Mutating a nanobody against a Bradyrhizobium cupin

A protein surface that mixes oily side chains with polar groups poses a problem of exchange. A binder gains by covering the oily parts, but any polar group it buries loses its water and needs a new partner. The site considered here, on a cupin type-2 domain-containing protein from Bradyrhizobium, presented such a mixture across its strands and loops.

The target sequence was: MKWCLGVLIAGVLISAASAQDSPFRKELKRADLSGTNMEVITSINEIKPGDSSALHVHHGEESFYVVSGGTIELPDGKQVPFPTGTTGINRRDVPHGAFKVVGDKPIVYLSTHIVDKGVPLYDTPK

The starting binder, a nanobody of 114 residues, was: QVQLVESGGGLVQVGGSLRLSCVVSGSYFGISEIGWYRQAPGKRREMVADINFFGYAHYAGSVKGRFTISRDNAKKTSYLQMNNVKPEDTGVYYCRLADSSSYWGQGTQVTVSS

The predicted pose of the binder on its target:
């Protein structure tokens, strides 16, 4: 049924990602975390003005670094800076990522997930 | 340039409640993670709770279900509501801004008495 979503090959980011998927994430590297049942996934993420990231969790930690910052709008409508150089760690199973990119340029950030193997990288908060 | 000031510590009886506050100045609070830590005499400083910008919290197992962390981004303030306190909750409570380097408050003493 790959023809029912004929835009998959276009790579166009036109809408907010669901909690299970992120069309904004491009995987760069993946490897087993030695001595564990976890894996390491490095990705680059690009979210254009008008696009939104959905609230989600990961089953492990995510480290991130903002390569090119901008302004985000939170669910309450407040606009706040998300500057270049911002870093953080999203903890295992703690919800995060609910925002819309606003202004005139994309937000680009590098992320590294250290997560359980064999489960979806994105999951719905519960 | 970043300063954190805790308040609300004091004496509380076992099973009682206490609310701690941490006011942050000198930096934009909105993207930062705020954490509460505690240190009992002769012990290492340990994480109690932290809260991300979106209002989602993580708790140490020893306090889960009894303590609640919250934040008010407009007031640049984090709160730690301590309910059903136990003797092991005695210690100096510190707030930490996890945005950059080691910004810590001066600490506020909590003493749980029987």
């Amino acid at each position: 049924m790959k023809w029912c979503l004929g835009v998959l090959i276009a790579g166009v980011l036109i809408s907010a990602a669901s909690a299970q998927d992120s069309p904004f994430r491009k995987e760069l590297k993946r490897a087993d975390l030695s001595g564990t049942n976890m894996e390491v996934i490095t990705s680059i993420n690009e979210i254009k003005p008008g696009d939104s990231s959905a609230l989600h969790v990961h089953h492990g930690e995510e480290s991130f670094y903002v390569v090119s910052g901008g302004t985000i709008e939170l669910p309450d409508g407040k606009q706040v800076p998300f500057p270049t150089g911002t870093t953080g760690i999203n903890r295992r199973d703690v919800p995060h990522g609910a925002f819309k990119v606003v202004g005139d340029k994309p937000i680009v950030y590098l992320s590294t997930h250290i997560v359980d193997k064999g489960v979806p990288l994105y999951d719905t908060p519960k | 340039q970043v300063q954190l000031v805790e308040s609300g510590g004091g004496l509380v009886q076992v099973g009682g409640s206490l609310r701690l506050s941490c006011v942050v100045s000198g930096s934009y609070f909105g993207i930062s993670e705020i954490g509460w830590y505690r240190q009992a005499p002769g012990k290492r400083r340990e994480m109690v709770a932290d809260i991300n910008f979106f209002g989602y919290a993580h708790y140490a197992g020893s306090v889960k279900g009894r303590f609640t962390i919250s934040r008010d981004n407009a007031k640049k303030t984090s709160y730690l509501q301590m309910n059903n306190v136990k003797p092991e909750d005695t210690g100096v409570y510190y707030c930490r801004l996890a945005d950059s380097s080691s910004y810590w408050g001066q600490g506020t003493q909590v003493t749980v008495s029987s």

Residues are numbered sequentially along each chain, not by an antibody scheme, and CDR1, CDR2 and CDR3 are the nanobody's binding loops. All structures were computed, and every effect on binding was judged from a predicted interface rather than measured. Each mutation was made in the binder, and each variant was compared with the working design, the best one so far. The starting nanobody could not be placed on the target with confidence.

The first variant, S100Q in CDR3, was predicted to bind better. The complex now had a defined arrangement, in which the glutamine formed a hydrogen bond to the backbone of target T84. Its amide probably reached a loop that the short serine could not. This variant became the working design.

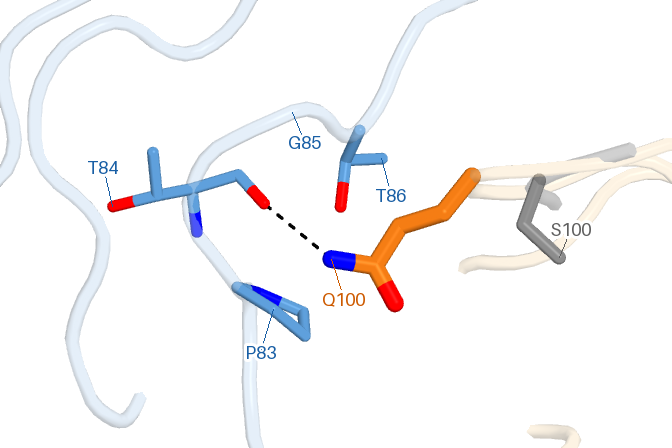
S100Q near target P83, T84, G85 and T86, with the old binder laid onto the new pose and the old side chain in gray, the new in orange and target residues in blue. In every panel, a dashed line is a polar contact in that particular model; the text goes by what most predictions agree on, which may be fewer bonds.

Y56F in CDR2 left predicted affinity about the same. The tyrosine had rested on target P95; phenylalanine kept that contact and added target L55, while binder H58 picked up target V94. The hydroxyl therefore seemed dispensable as long as the ring remained. With no gain, Y56 was retained.

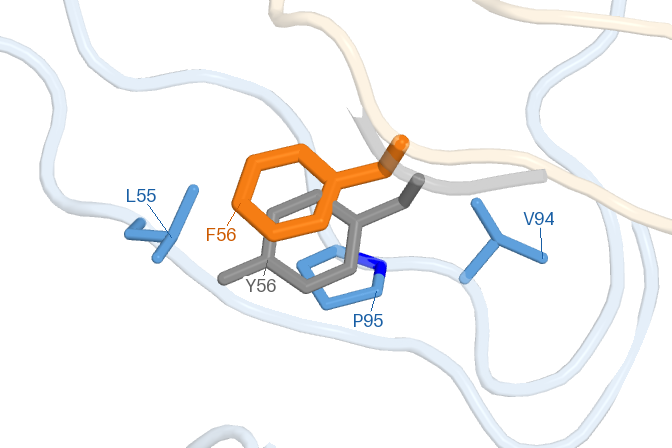
Y56F beside target L55, V94 and P95.

The same exchange in CDR1, Y28F, also made no appreciable difference to predicted binding and was not adopted. Tyrosine had lain against target P81 and P83, whereas phenylalanine made no consistent contact. Losing these proline contacts without penalty suggested that they contributed little.

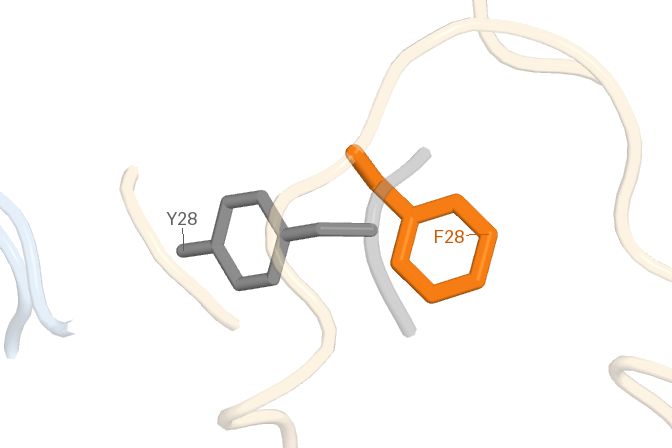
Y28F with the old binder laid onto the new pose and no target residue close enough to be drawn.

With N52W in CDR2, predicted affinity decreased sharply. The asparagine had been hydrogen-bonded to the backbone of target P95, and without it the complex was no longer reliably modelled. A proline backbone can only accept a hydrogen bond, and the bulky indole probably could not present a donor where the small amide had.

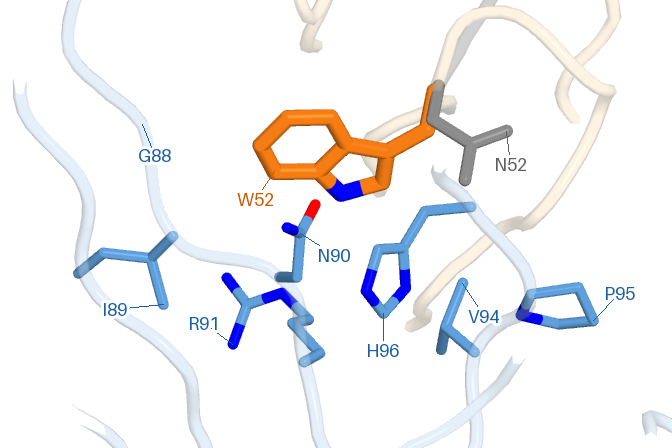
N52W near target I89, R91, V94, P95 and H96, with the variant laid onto the earlier design's pose.

F53W, one position along, was predicted to bind about as well as the working design. Both rings leaned on target L74, and binder H58 gained a hydrogen bond to target R91. There was apparently room for a larger aromatic group but no reward for it, so F53 stayed.

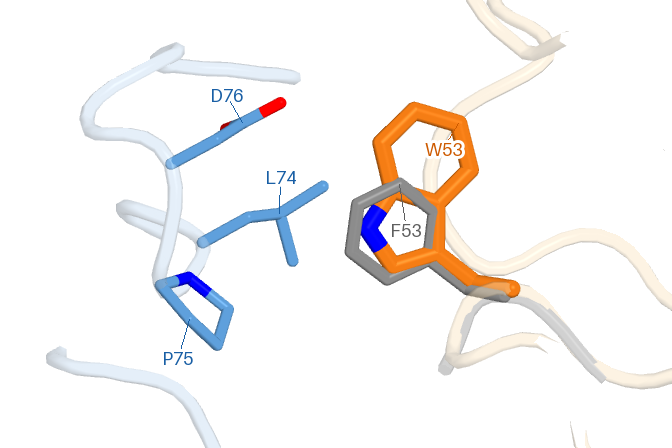
F53W beside target L74, P75 and D76.

Predicted affinity decreased with H58D in CDR2. Histidine had sat against target R91, and the aspartate variant had no dependable pose. An acid might seem a natural partner for arginine, but binder D50 already formed a salt bridge with it. A second carboxylate may have added repulsion while removing a useful flat surface.

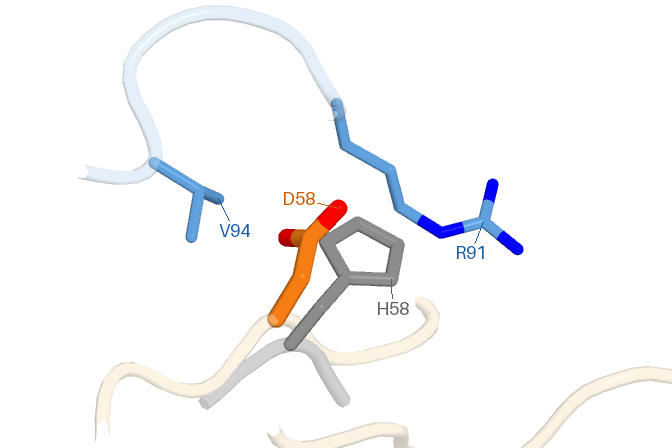
H58D near target R91 and V94.

D50H, also in CDR2, produced no real change in predicted affinity. The salt bridge to target R91 gave way to a hydrogen bond, and the two side chains remained in close contact. Binder E33 moved against R91 too, while binder Y28 left target P81 and P83. A negative charge at position 50 thus appeared optional when other groups could attend to the arginine. The working design kept D50.

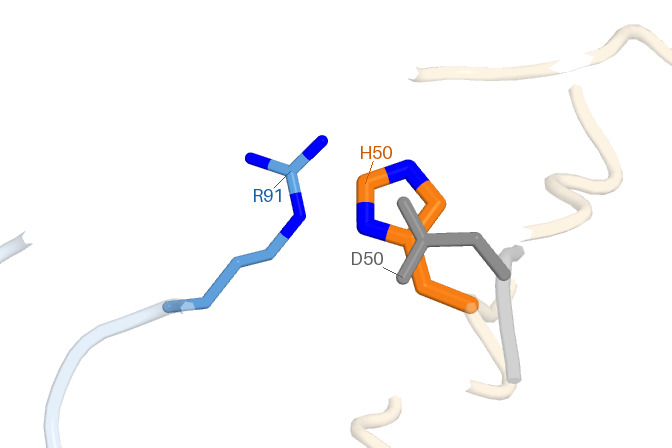
D50H beside target R91.

The N52L variant was predicted to bind much worse. Leucine is close to asparagine in size and shape, but cannot make its hydrogen bond to the backbone of target P95, and the pose became uncertain. Bulk alone was therefore an unlikely explanation for the tryptophan result; the amide itself seemed to matter.

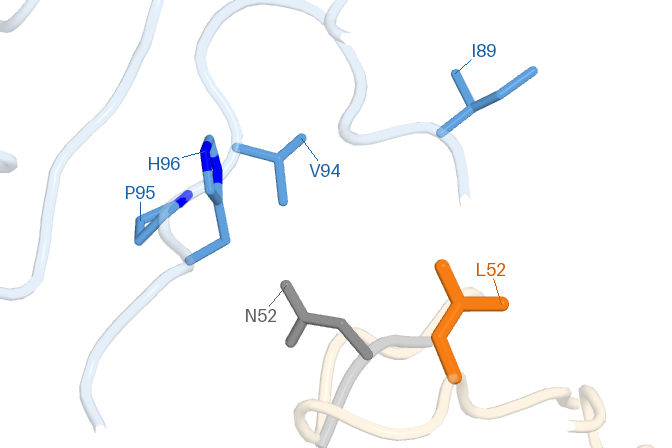
N52L near target I89, V94, P95 and H96.

Combining E33R in CDR1 with D50N caused a large decrease in predicted affinity. The glutamate had only grazed target I89, while the aspartate had paired with target R91; no trustworthy arrangement remained after the change. Removing two negative charges and adding a positive one near an arginine was plausibly unfavorable, but the two mutations could not be judged separately.

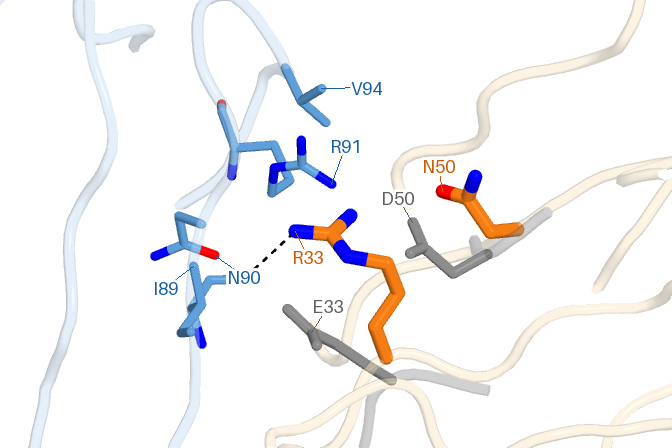
E33R and D50N near target I89, N90, R91 and V94.

Y56R was predicted to bind far worse. The ring that had covered target P95 was replaced by a flexible, charged chain, and the binder lost its defined position. Aromatic faces fit well against proline rings, which could explain why phenylalanine had been accepted and arginine was not.

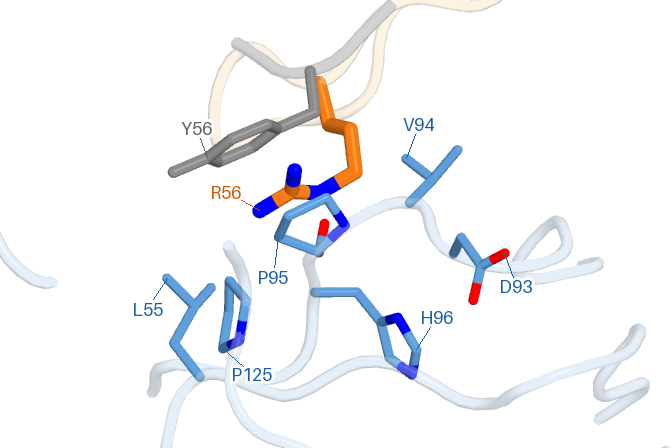
Y56R near target L55, V94, P95 and H96, with the variant laid onto the earlier design's pose.

When Y28F was paired with Y56H, predicted affinity decreased. The tyrosines had contacted target P81 and P83, and target P95, respectively, and the double variant could not be placed reliably. Because Y28F alone had been neutral, the smaller, more polar histidine was the likelier cause, although it was not tested alone.

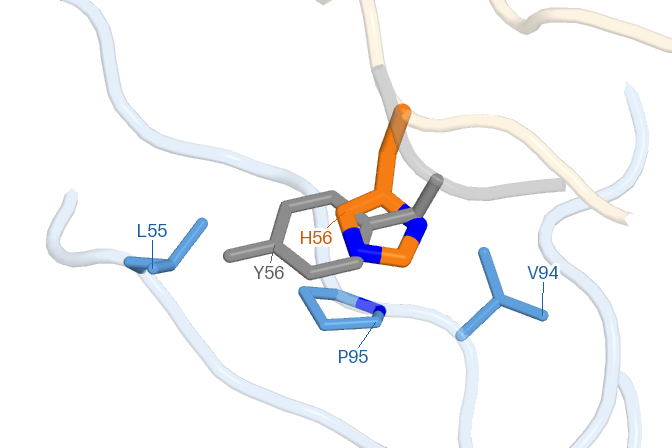
Y56H, one of the two mutations, near target L55, V94 and P95.

D99S in CDR3 was predicted to bind better. The main chain at this position kept its hydrogen bond with the main chain of target T87 and gained another to that threonine. Since both bonds used the binder's backbone, the side chain probably acted indirectly, perhaps by sparing the cost of holding a charge against the target strand. The working design now carried S100Q and D99S.

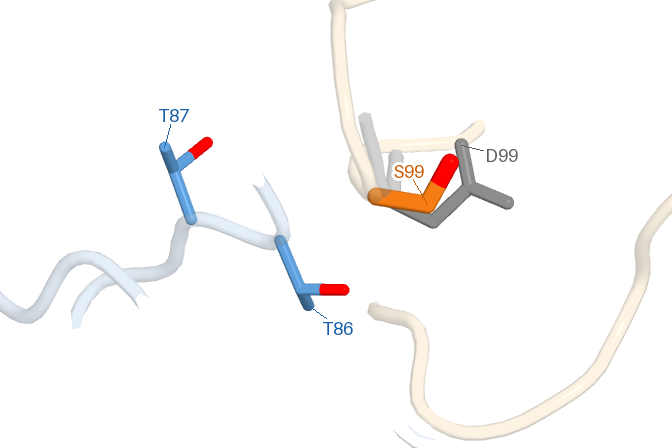
D99S beside target T86 and T87.

With F54N in CDR2, predicted affinity increased greatly. Phenylalanine had lain across target H96, G97 and A98. Asparagine instead touched target L55 and A98 and formed hydrogen bonds to the backbone of G97 and A98. Its neighbor, binder F53, also gained contacts with target F82 and F99.

The likely explanation was that this target loop offered polar backbone groups, which a phenyl ring could cover but not satisfy. The smaller amide paired with them and may also have let F53 settle further into the hydrophobic patch. F54N was carried forward.

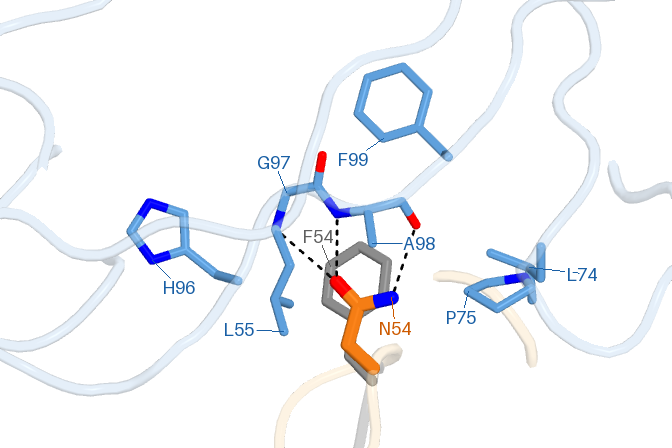
F54N among target L55, H96, G97, A98 and F99.

The variant combining I31L in CDR1 with Y56L was predicted to bind much worse. The isoleucine had nestled among target I72, V80, F82 and P83, and the tyrosine against target L55 and P95. Both replacements were hydrophobic, yet no clear pose survived. Shape probably mattered, though the loss could have come from altered branching at position 31, the missing ring at 56, or both.

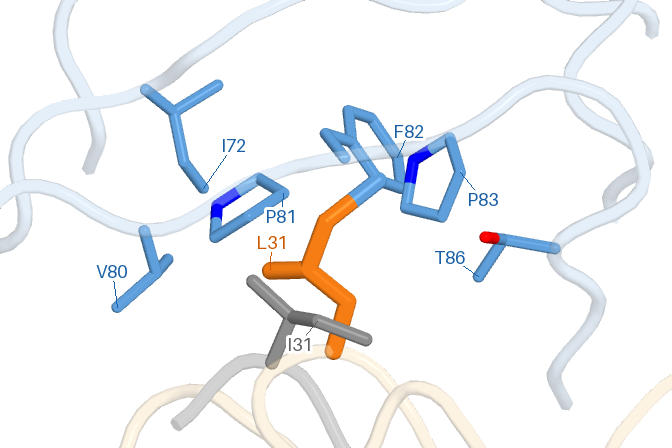
I31L, one of the two mutations, among target I72, V80, F82 and P83.

N52V lowered predicted affinity steeply. Valine had no way to replace the hydrogen bond to the backbone of target P95, and the model again gave no firm placement. Large, medium and small hydrophobic residues had now all fared poorly here, consistent with a need for a compact hydrogen-bond donor.

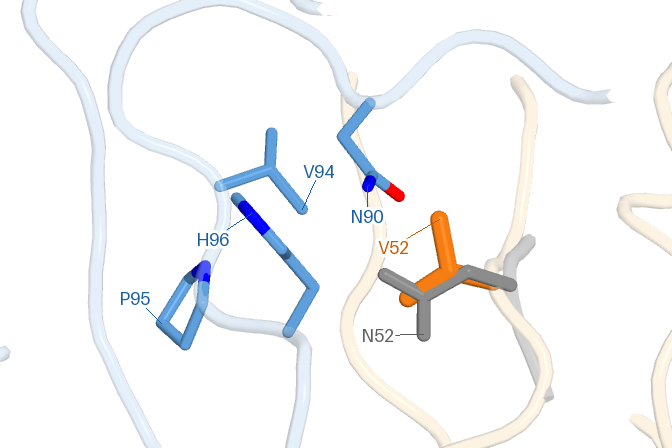
N52V near target N90, V94, P95 and H96.

Together, Y28S and Q100F gave a variant predicted to bind worse. Serine only brushed target P81, where tyrosine had met both P81 and P83. Phenylalanine retained the glutamine's contact with target G85 but lost P83 and the hydrogen bond to the T84 backbone. The earlier results made that bond the more plausible loss, but neither mutation was isolated.

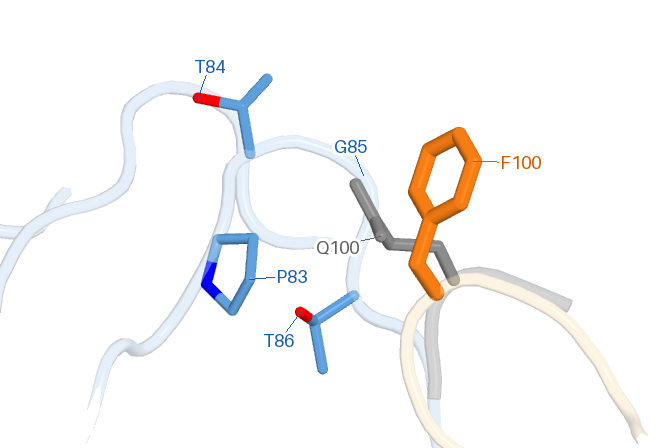
Q100F, one of the two mutations, near target P83, T84, G85 and T86.

G30A in CDR1, made together with S99N, was predicted to bind much better. Glycine had scarcely reached target L74, whereas the alanine sat against target V80. At position 99, asparagine showed the same main-chain hydrogen bond with target T87 as serine. The new methyl group may have filled a small gap or stiffened CDR1, but the asparagine could also have helped in ways the contacts did not reveal. Both mutations entered the working design.

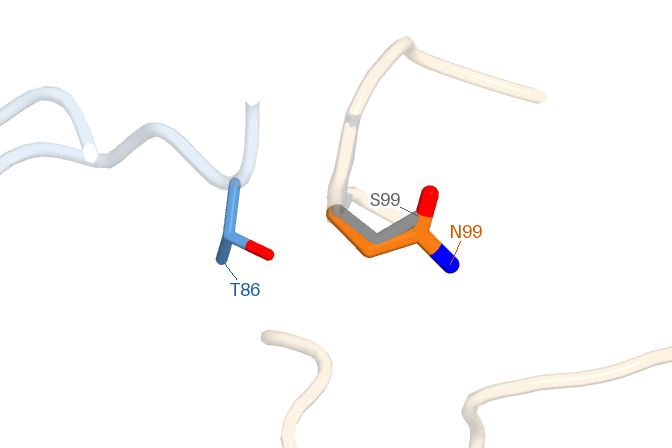
S99N, one of the two mutations, beside target T86.

For Y56T, predicted affinity decreased markedly. Tyrosine had bridged target L55 and P95, and with threonine the pose was again unresolved. The short side chain kept a hydroxyl but presumably could not span that surface, supporting the view that the ring was the useful part of Y56.

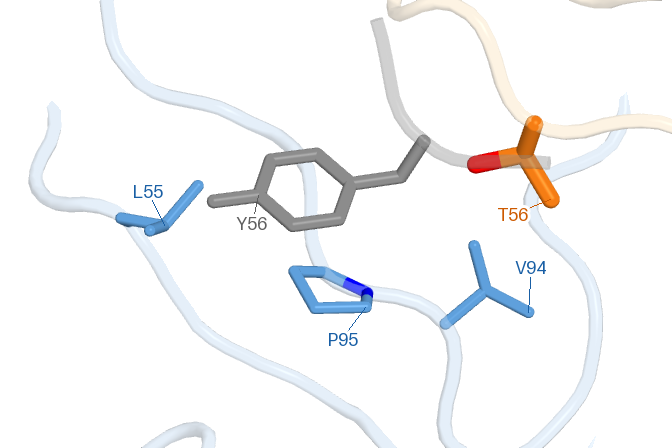
Y56T near target L55, V94 and P95.

I31Y was predicted to bind worse. Isoleucine had contacted target I72 and F82; tyrosine kept F82 and reached P81, P83 and T86, but lost I72. Binder Y28 also left target P83, and binder Q100 traded its hydrogen bond to the T84 backbone for a bond and close contact with target T86. The larger ring seemed to disturb its neighbors, and its additional contacts did not compensate. I31 was retained.

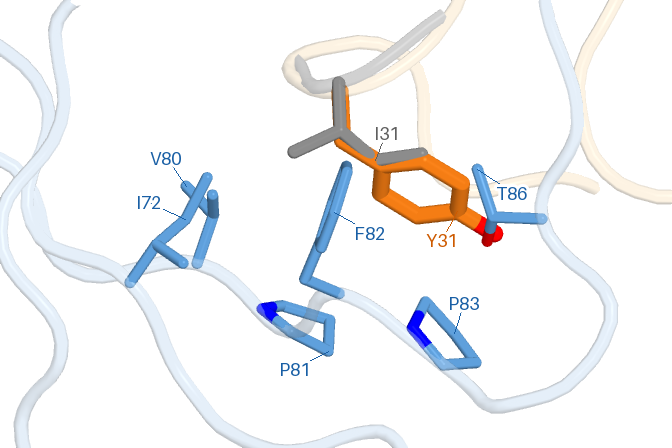
I31Y among target I72, V80, P81, F82, P83 and T86.

The best design overall therefore differed from the start by G30A, F54N, D99N (reached by way of serine) and S100Q. It had a confidently modelled interface and was predicted to bind far better than the starting nanobody.

Its sequence was: QVQLVESGGGLVQVGGSLRLSCVVSGSYFAISEIGWYRQAPGKRREMVADINFNGYAHYAGSVKGRFTISRDNAKKTSYLQMNNVKPEDTGVYYCRLANQSSYWGQGTQVTVSS

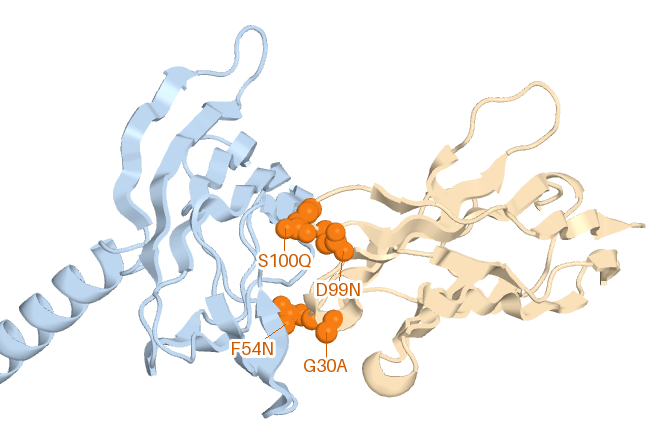
The final complex, with the target in pale blue, the binder in pale orange and the side chains that differ from the start as orange spheres.

For this target, the predictions favored neutral amides wherever a side chain faced exposed loop backbone. Binder N52 served target P95, binder N54 served target G97 and A98, and binder Q100 served target T84. Binder position 99 met the target strand at T87 through its main chain, and the better designs carried an uncharged serine or asparagine there.

Between these polar anchors, the predictions favored hydrophobic groups of suitable shape: binder I31 against target I72 and F82, an aromatic residue at binder 53 against target L74, F82 and F99, and tyrosine or phenylalanine at binder 56 over target L55 and P95. Binder A30 against target V80 belonged to the best design, although its own contribution was not separated. Target R91 was suited by aspartate or histidine at binder 50, alongside histidine at 58, while the proline contacts of binder Y28 seemed to matter little.

The predictions argued against hydrophobic side chains at binder 52, phenylalanine at 54, loss of the six-membered ring at 56, tyrosine at 31, aspartate at 58 or 99, and the pairing of E33R with D50N beside the target's arginine.